The target is a PIN domain-containing protein from Bacillota.

Target sequence: MKIYFDMNIYNRVFDDQTQMRIRFESIAIDILFELIEKKKYELVWSFVLEYENSRNPFIERELNIISISTLCNEVIQPNDNIKLIAKDIVMKSNTKDKDALHLASAVYGGCKYFITCDDKFIKTVEKNRNHLKETIKNIKLYNPIDFLRKEMDIDVIE

Starting minibinder sequence: DDDEERERRIEDYLRSRQGDILFGQIYNNPRLSDEEKARRLFRLSVFMFRRVSPDFFLDYLEERLPPDLYEKYLEYIDENKGELRKYYFGV

Structure prediction before any mutation:
């Protein structure tokens, strides 16, 4: 099963860990990377993630994220269909262009799960799910904490 | 130039102890086979070649990898030139 992480997943470990929500998200993300290392999920990288990381203001973080990205089994390339999907997401949900491009890349790449710490983005997409049904099909959007609670099989946790 | 300054900062970081630890998590990882190390080092190179010169990064790895792993990594590059060319020039 293919899984797409938004850029904020890769960055969460560098965020202020004194905020308990961020700290719990970081722990959940560490578990997700362990499951990917164990081949329980297939992580994908993308041209959108690469572009965003290339503009990372902190070179140490940029290089760390590049190292993590080597876990990915595939890199989703620029494609006119991704652009069309992203435009449709923006039109039907009024989301930001960048967020829509990430989701469109995940949809085009055949990902089952889209993981993001941006709870507002999740709520916006889910609010418009009926209008987006043909555009994003059956992709499931989760915060990393919620993914572990709702989707992870107990067999996988070991 | 901002690009040249960023490249220099990346090179300096990679030469530091912190840089050695960072990518050492791949090539010094006892849980990874040499084939998996080579695959991940290839993926690393796809993105690093846009940030530092290929000559710099190939020398960097040659200095740090066991010779057998470096040769396997070079074989992986040769086998996957099309993907490397796409990312280096097309992204």
């Amino acid at each position: 099963m293919k899984i797409y992480f938004d850029m904020n997943i890769y960055n969460r470990v560098f965020d202020d860990q004194t905020q308990m929500r961020i700290r719990f998200e970081s722990i959940a993300i560490d578990i997700l990377f362990e499951l990917i290392e164990k081949k329980k999920y297939e992580l994908v990288w993308s041209f959108v993630l690469e572009y965003e990381n290339s503009r990372n203001p902190f070179i140490e973080r940029e290089l760390n994220i590049i190292s993590i990205s080597t876990l990915c089994n595939e890199v989703i390339q620029p494609n006119d269909n991704i652009k069309l999907i992203a435009k449709d997401i923006v039109m039907k949900s009024n989301t930001k262009d960048k967020d829509a491009l990430h989701l469109a890349s995940a949809v085009y790449g055949g990902c089952k799960y889209f993981i993001t710490c941006d709870d507002k983005f999740i709520k916006t997409v889910e609010k418009n799910r009926n209008h987006l049904k043909e555009t994003i099909k059956n992709i499931k959007l989760y915060n990393p904490i919620d993914f572990l609670r709702k989707e992870m099989d107990i067999d996988v946790i070991e | 130039d901002d690009d040249e300054e960023r490249e220099r900062r990346i090179e300096d970081y990679l030469r530091s102890r912190q840089g050695d630890i960072l990518f050492g998590q791949i090539y010094n990882n006892p849980r990874l086979s040499d084939e998996e190390k080579a695959r991940r080092l290839f993926r690393l190179s796809v993105f690093m070649f846009r940030r530092v010169s290929p000559d710099f990064f190939l020398d960097y790895l040659e200095e740090r990898l066991p010779p057998d792993l470096y040769e396997k990594y070079l074989e992986y590059i040769d086998e996957n030139k099309g993907e490397l060319r796409k990312y280096y020039f097309g992204v």

The structures and binding effects described here, however plausible, are computed predictions rather than measurements.

## Design 1: positions 23 and 26

The starting binder, our first working design, receives leucine in place of Phe23, which rests against target Ser67, and asparagine in place of Ile26, which grazes target Ser67 and Thr70. If these changes are introduced, the predicted verdict for binding is severe impairment. Asn26 hydrogen-bonds to both target residues, but Leu23 finds no lasting contact, and binder Arg40 and Leu44 lose interactions with Thr70. The new hydrogen bonds apparently cannot replace the lost packing.

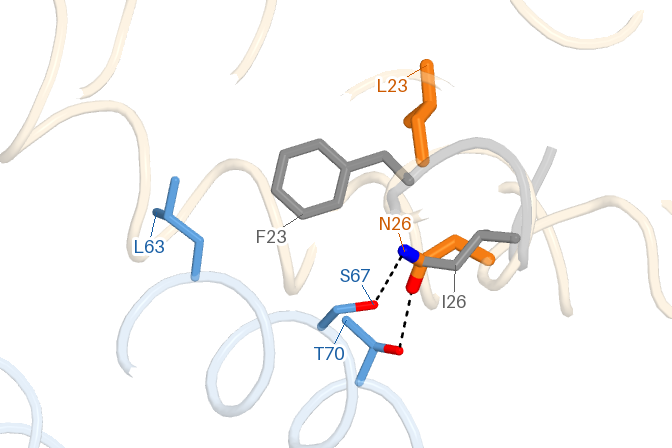
Leucine in place of Phe23 and asparagine in place of Ile26 (old side chains gray, new orange), with target Leu63, Ser67 and Thr70 in blue. Throughout, dashed lines are the polar contacts of just the one model drawn; the text follows the consensus of the predictions, so the two can differ.

## Design 2: positions 22 and 40

Phenylalanine stands in place of Leu22, which touches target Leu63 and Asn64, and glutamine in place of Arg40, which hydrogen-bonds to target Thr70 and lies against it and Leu71. Carrying both, the binder is predicted to be greatly impaired relative to the working design. Phe22 additionally reaches target Glu60 and Ser67, while Gln40 keeps Thr70 but loses Leu71. The shorter reach at 40 or the added bulk at 22 could be responsible.

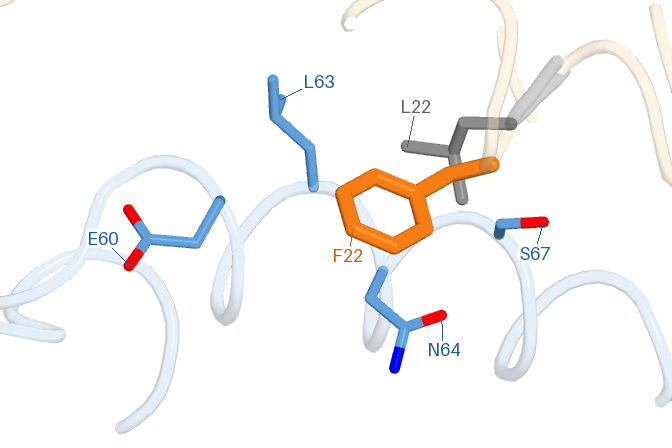
Phenylalanine in place of Leu22, with target Glu60, Leu63, Asn64 and Ser67.

## Design 3: three arginines

The binder takes isoleucine in place of Arg9, tyrosine in place of Arg40 and glutamate in place of Arg51. On the target, Arg9 meets Ile59, Arg40 meets Thr70 and Leu71, and Arg51 forms salt bridges with Glu50 and Glu62. The variant's modelled grip loosens sharply. No reliable bound arrangement emerges. Repulsion between Glu51 and the two target glutamates is a plausible contributor.

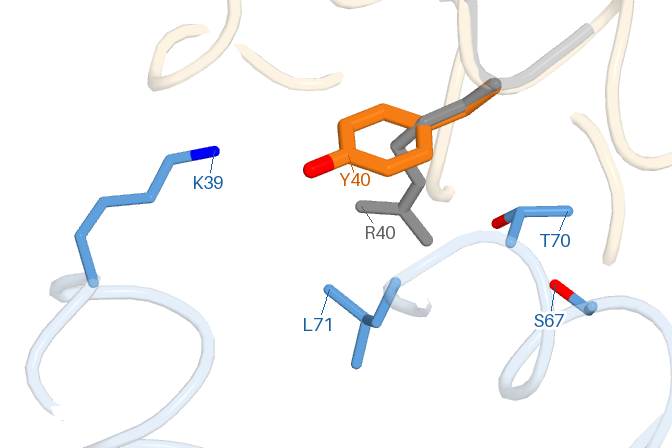
Tyrosine in place of Arg40, overlaid on the earlier design's pose, with target Lys39, Ser67, Thr70 and Leu71.

## Design 4: positions 6 and 44

Glutamine goes in place of Arg6, which pairs with target Glu62, touches Ile59 and hydrogen-bonds to the Asn56 backbone. Threonine goes in place of Leu44, which sits against target Ile66 and Thr70. The predicted affinity trails that of the working design by far. Gln6 retains only Ile59, and Thr44 merely brushes its partners. Lost charge pairing and thinner hydrophobic packing may both matter.

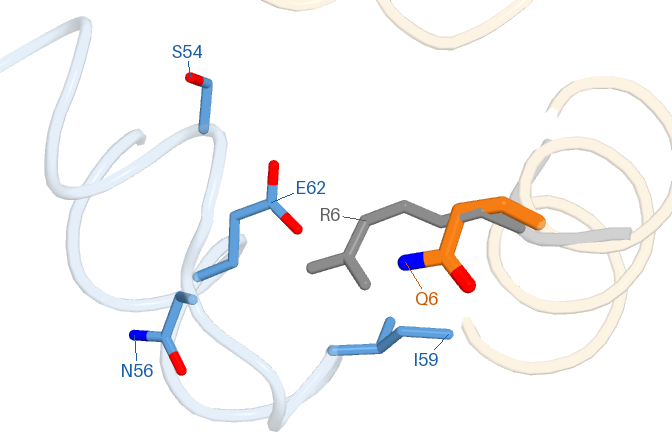
Glutamine in place of Arg6, with target Ser54, Asn56, Ile59 and Glu62.

## Design 5: positions 31 and 40

Here valine is in place of Arg31, a loop residue salt-bridged to target Glu37, and proline in place of Arg40, the partner of target Thr70 and Leu71. In the modelled complex, this variant binds less favorably than the working design. The salt bridge disappears, Pro40 scarcely reaches Thr70, and binder Arg39 shifts along the target backbone from Thr70 and Cys72 to Asn73. Proline, lacking an amide hydrogen, may also distort the binder's third helix.

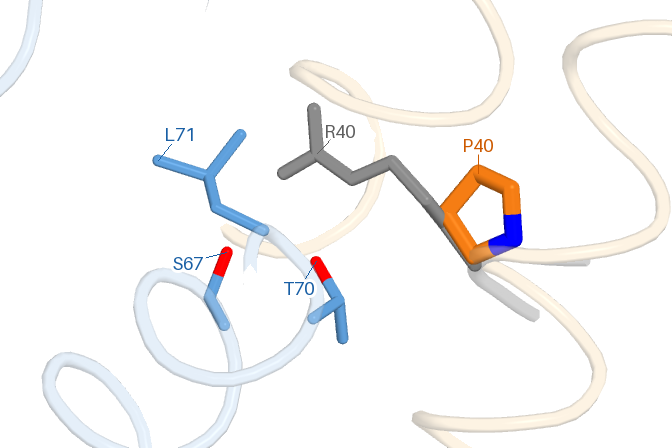
Proline in place of Arg40, with target Ser67, Thr70 and Leu71.

## Design 6: positions 22 and 25

The binder's second helix receives isoleucine in place of Leu22, which touches target Leu63 and Asn64, and lysine in place of Gln25, which has no regular partner. If these changes are introduced, the predicted verdict is improvement, and this becomes the working design. Ile22 keeps both contacts, and Lys25 grazes Asn64. Binder Arg6, Tyr13 and Phe23 newly engage the target's Ser54 backbone, Ile59 and Leu63, respectively. This suggests better overall seating, though neither change can be credited alone.

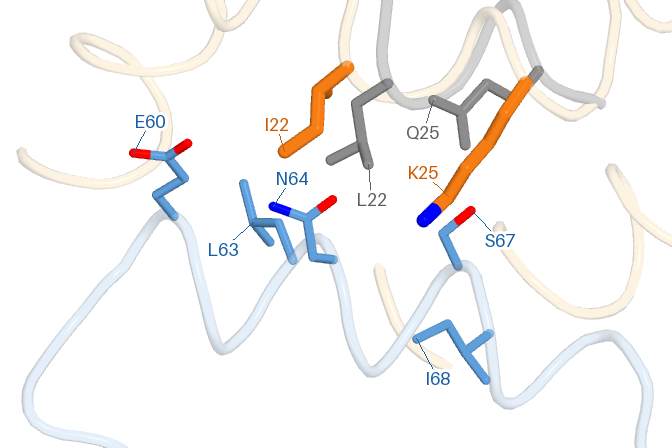
Isoleucine in place of Leu22 and lysine in place of Gln25, with target Glu60, Leu63, Asn64, Ser67 and Ile68.

## Design 7: positions 25 and 26

Tyrosine stands in place of Lys25, which grazes target Asn64, and tryptophan in place of Ile26, which now rests on target Ser67. Carrying these rings, the binder is impaired in predicted binding relative to the working design. Trp26 hydrogen-bonds to Ser67, but Tyr25 finds no steady partner, and binder Arg6 and Tyr13 lose their recent gains. The bulk may disturb the new seating.

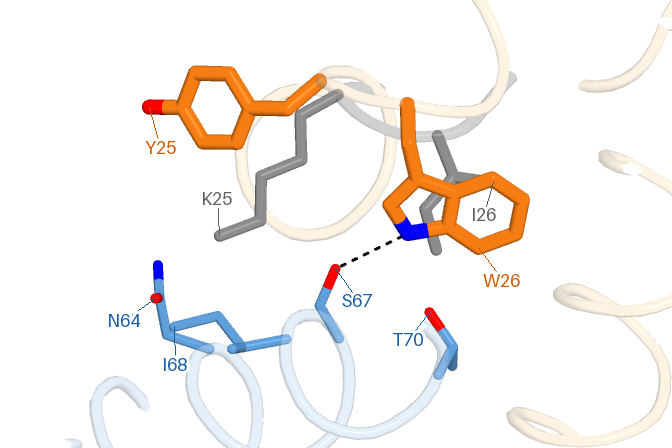
Tyrosine in place of Lys25 and tryptophan in place of Ile26, with target Asn64, Ser67, Ile68 and Thr70.

## Design 8: positions 44 and 87

Asparagine goes in place of Leu44, which contacts target Ile66, and valine in place of Tyr87, which covers target Val75 and Gln77. The variant's computed grip loosens greatly. Asn44 trades Ile66 for target Thr70, while Val87 loses Val75 and only skims Gln77. Withdrawing from two hydrophobic target side chains probably accounts for some of the loss.

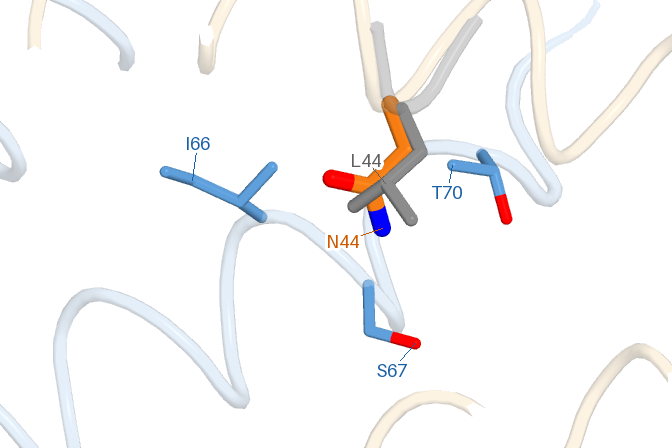
Asparagine in place of Leu44, with target Ile66, Ser67 and Thr70.

## Design 9: positions 23 and 25

The binder takes leucine in place of Phe23, now against target Leu63 and Ser67, and the original glutamine in place of Lys25, which brushes target Asn64. The expected affinity falls far below that of the working design. Gln25 grazes Ser67, and Leu23 again makes no lasting contact. The parallel with design 1 suggests that leucine lacks the ring's reach, although neither design isolates it.

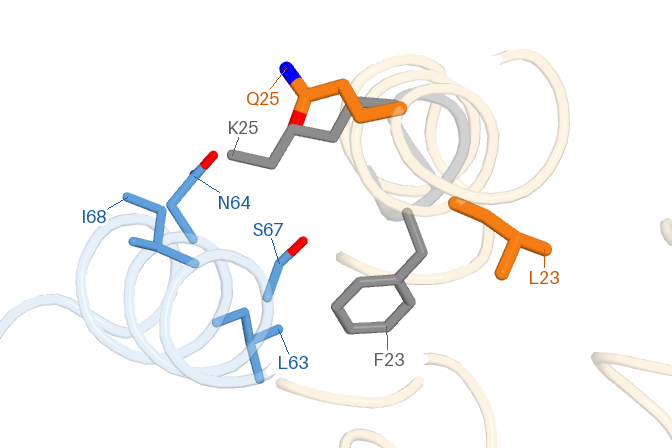
Leucine in place of Phe23 and glutamine in place of Lys25, with target Leu63, Asn64, Ser67 and Ile68.

## Design 10: positions 13, 18 and 23

This design has phenylalanine in place of Tyr13, serine in place of Gln18 and tryptophan in place of Phe23. On the target, Tyr13 covers Ile59, Glu60 and Leu63, Gln18 skims Glu60, and Phe23 meets Leu63 and Ser67. In the modelled complex, the variant binds far less favorably than the working design. Both new rings keep the old partners, and Ser18 gives up only a marginal contact, so the contacts leave the drop unexplained.

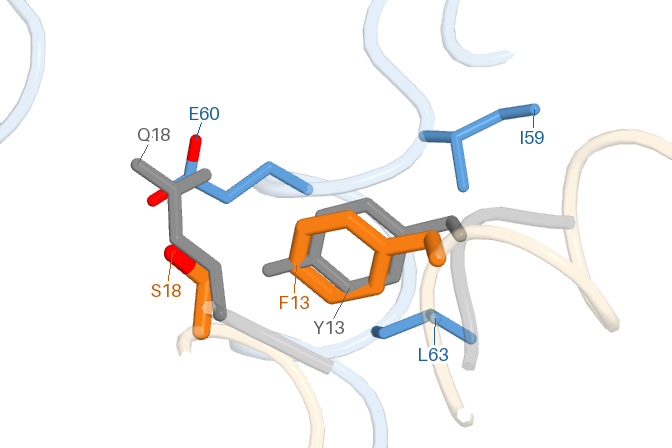
Phenylalanine in place of Tyr13 and serine in place of Gln18, with target Ile59, Glu60 and Leu63.

## Design 11: positions 22, 23 and 51

Glutamate in place of Ile22 and isoleucine in place of Phe23 alter two neighbors of target Leu63. Tyrosine in place of Arg51 alters the partner of target Glu50, Glu62 and Ile66. If all three are introduced, the predicted verdict is severe impairment. The binder cannot be placed with confidence, as in design 3, which also lacks Arg51. That arginine's salt bridges may anchor the complex, though other changes accompany its removal both times.

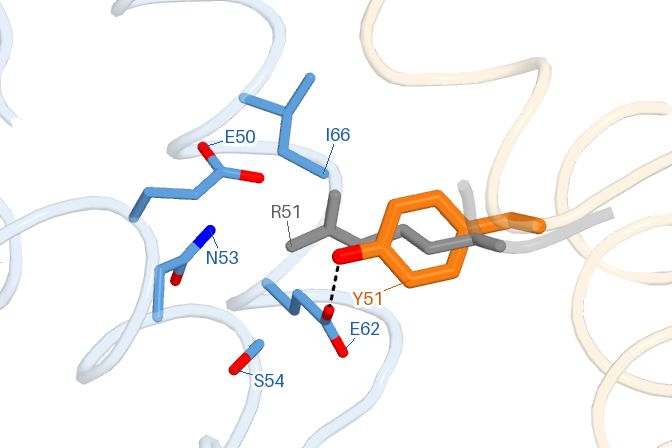
Tyrosine in place of Arg51, with target Glu50, Asn53, Ser54, Glu62 and Ile66.

## Design 12: glutamine at 31 and 40

Glutamine stands in place of both Arg31, now just brushing target Lys38, and Arg40, which spans target Thr70 and Leu71. Carrying the pair, the binder is expected to bind much more weakly than the working design. Gln31 has no steady partner, and Gln40 again keeps its hydrogen bond to Thr70 while losing Leu71. Arginine's length or charge may matter, although the contacts do not explain why the proline variant suffers less.

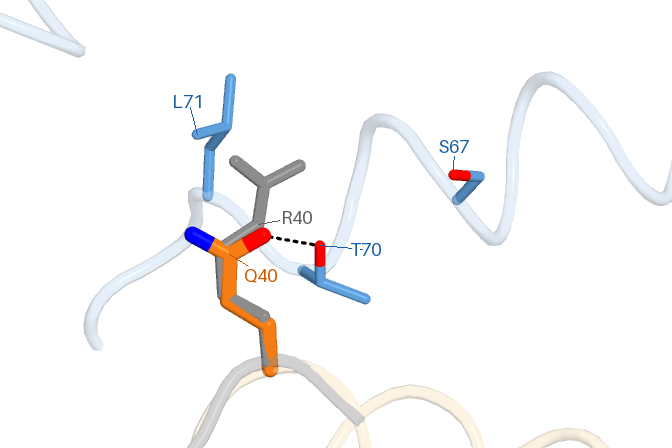
Glutamine in place of Arg40, with target Ser67, Thr70 and Leu71.

## Design 13: positions 13 and 47

Leucine goes in place of Tyr13, over target Ile59, Glu60 and Leu63, and tryptophan in place of Phe47, among target Trp45, Glu50, Ile66 and Val75. The predicted grip neither tightens nor loosens appreciably, and the changes are not kept. Both new side chains retain the old partners, suggesting that these sites accept more than one large hydrophobic shape, unless opposing effects cancel.

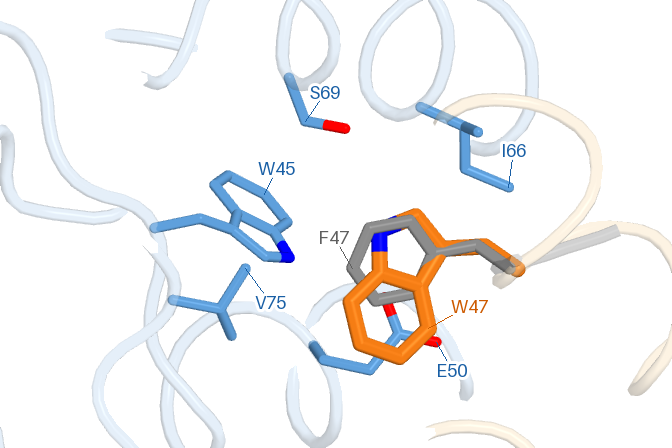
Tryptophan in place of Phe47, with target Trp45, Glu50, Ile66, Ser69 and Val75.

## Design 14: positions 43 and 50

The binder receives phenylalanine in place of Arg43, which touches target Thr70 and hydrogen-bonds to the Asn73 backbone, and lysine in place of Arg50, which skims target Glu50. The predicted affinity exceeds that of the working design, and both changes are carried forward. Phe43 gives up the hydrogen bond but nestles among target Trp45, Ser69, Thr70, Cys72 and Val75. Since Lys50 stays marginal, covering this largely nonpolar patch is the likelier source of the gain.

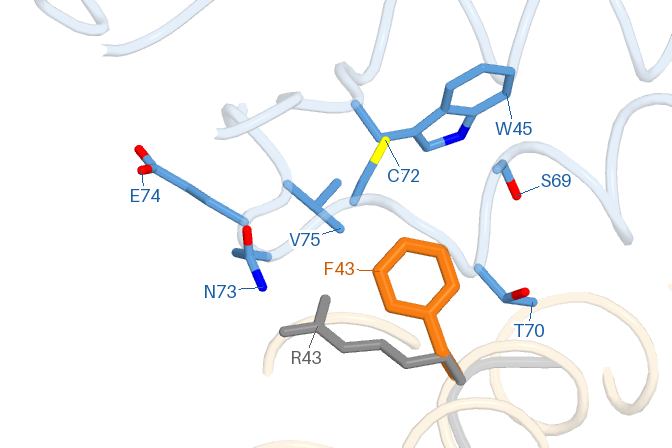
Phenylalanine in place of Arg43, with target Trp45, Ser69, Thr70, Cys72, Asn73, Glu74 and Val75.

## Design 15: positions 43 and 44

Leucine stands in place of Phe43 on that patch, and valine in place of Leu44, against target Ile66 and Thr70. In the modelled complex, the variant binds less favorably than the working design. Leu43 keeps only Thr70, and Val44 only Ile66. Both are hydrophobic but apparently too small to fill the space.

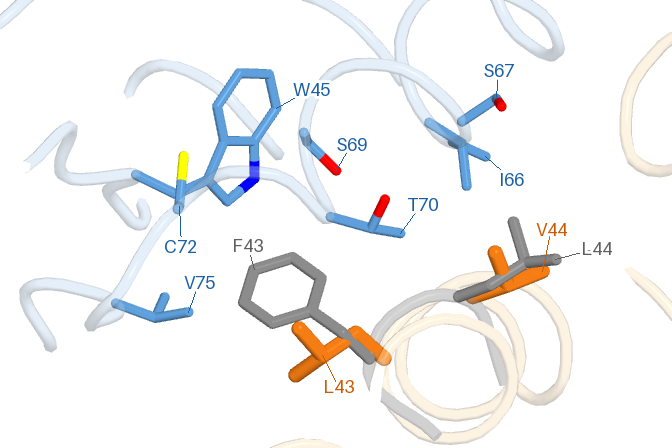
Leucine in place of Phe43 and valine in place of Leu44, with target Trp45, Ile66, Ser67, Ser69, Thr70, Cys72 and Val75.

## Design 16: positions 45, 82 and 85

The binder takes threonine in place of Ser45, aspartate in place of Gly82 and leucine in place of Arg85. None of the old residues steadily touches the target. If these changes are introduced, the predicted verdict is improvement, and all are kept. The new residues also lack steady contacts, although binder Phe43 now reaches target Asn73 and Glu74. The effect seems indirect: replacing a flexible glycine might steady the binder's fifth helix, but the contacts do not settle the cause.

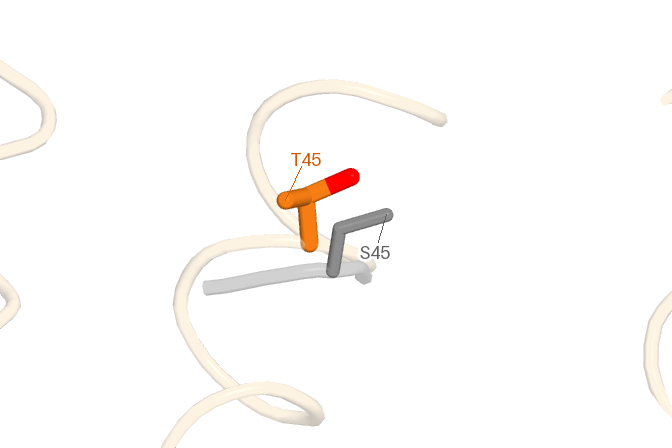
Threonine in place of Ser45, with no target residue near enough to be drawn.

## What the target wants

Design 16 is the best overall, combining the changes of designs 6, 14 and 16. It is predicted to bind far better than the starting binder, with a confidently modelled interface.

Final sequence: DDDEERERRIEDYLRSRQGDIIFGKIYNNPRLSDEEKARRLFFLTVFMFKRVSPDFFLDYLEERLPPDLYEKYLEYIDENKDELLKYYFGV

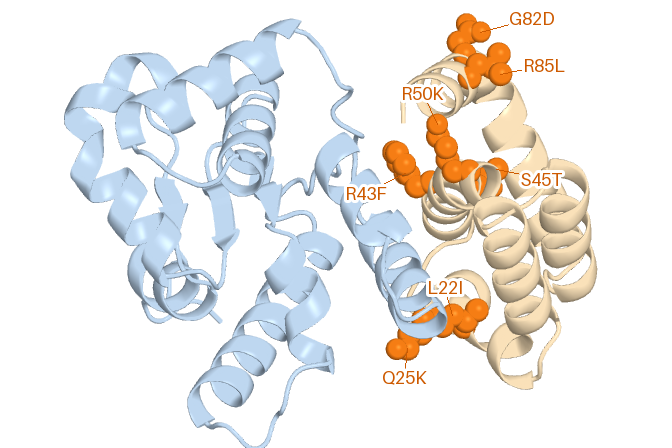
The whole final complex, with the target pale blue, the binder pale orange and side chains that differ from the start as orange spheres.

Because changes always come in groups, preferences at single positions are inferences. The predictions favor hydrophobic cover along the target helix bearing Ile59, Leu63, Ile66 and Thr70, supplied by binder Ile10, Tyr13, Ile22, Phe23, Ile26, Leu44 and Met48. Around target Trp45 and Val75, they favor aromatic rings at binder positions 43, 47 and 87.

They also favor long, positively charged side chains beside this core: binder Arg6 and Arg51 for the acidic patch at target Glu50 and Glu62, and binder Arg39 and Arg40 for hydrogen bonds near the end of the target helix.

The predictions argue against removing Arg6, Arg40 or Arg51, replacing Phe23 with either an aliphatic residue or a larger ring, crowding positions 25 and 26, and putting smaller side chains at 43, 44 or 87. An added hydrogen bond appears to be poor compensation for disturbed packing.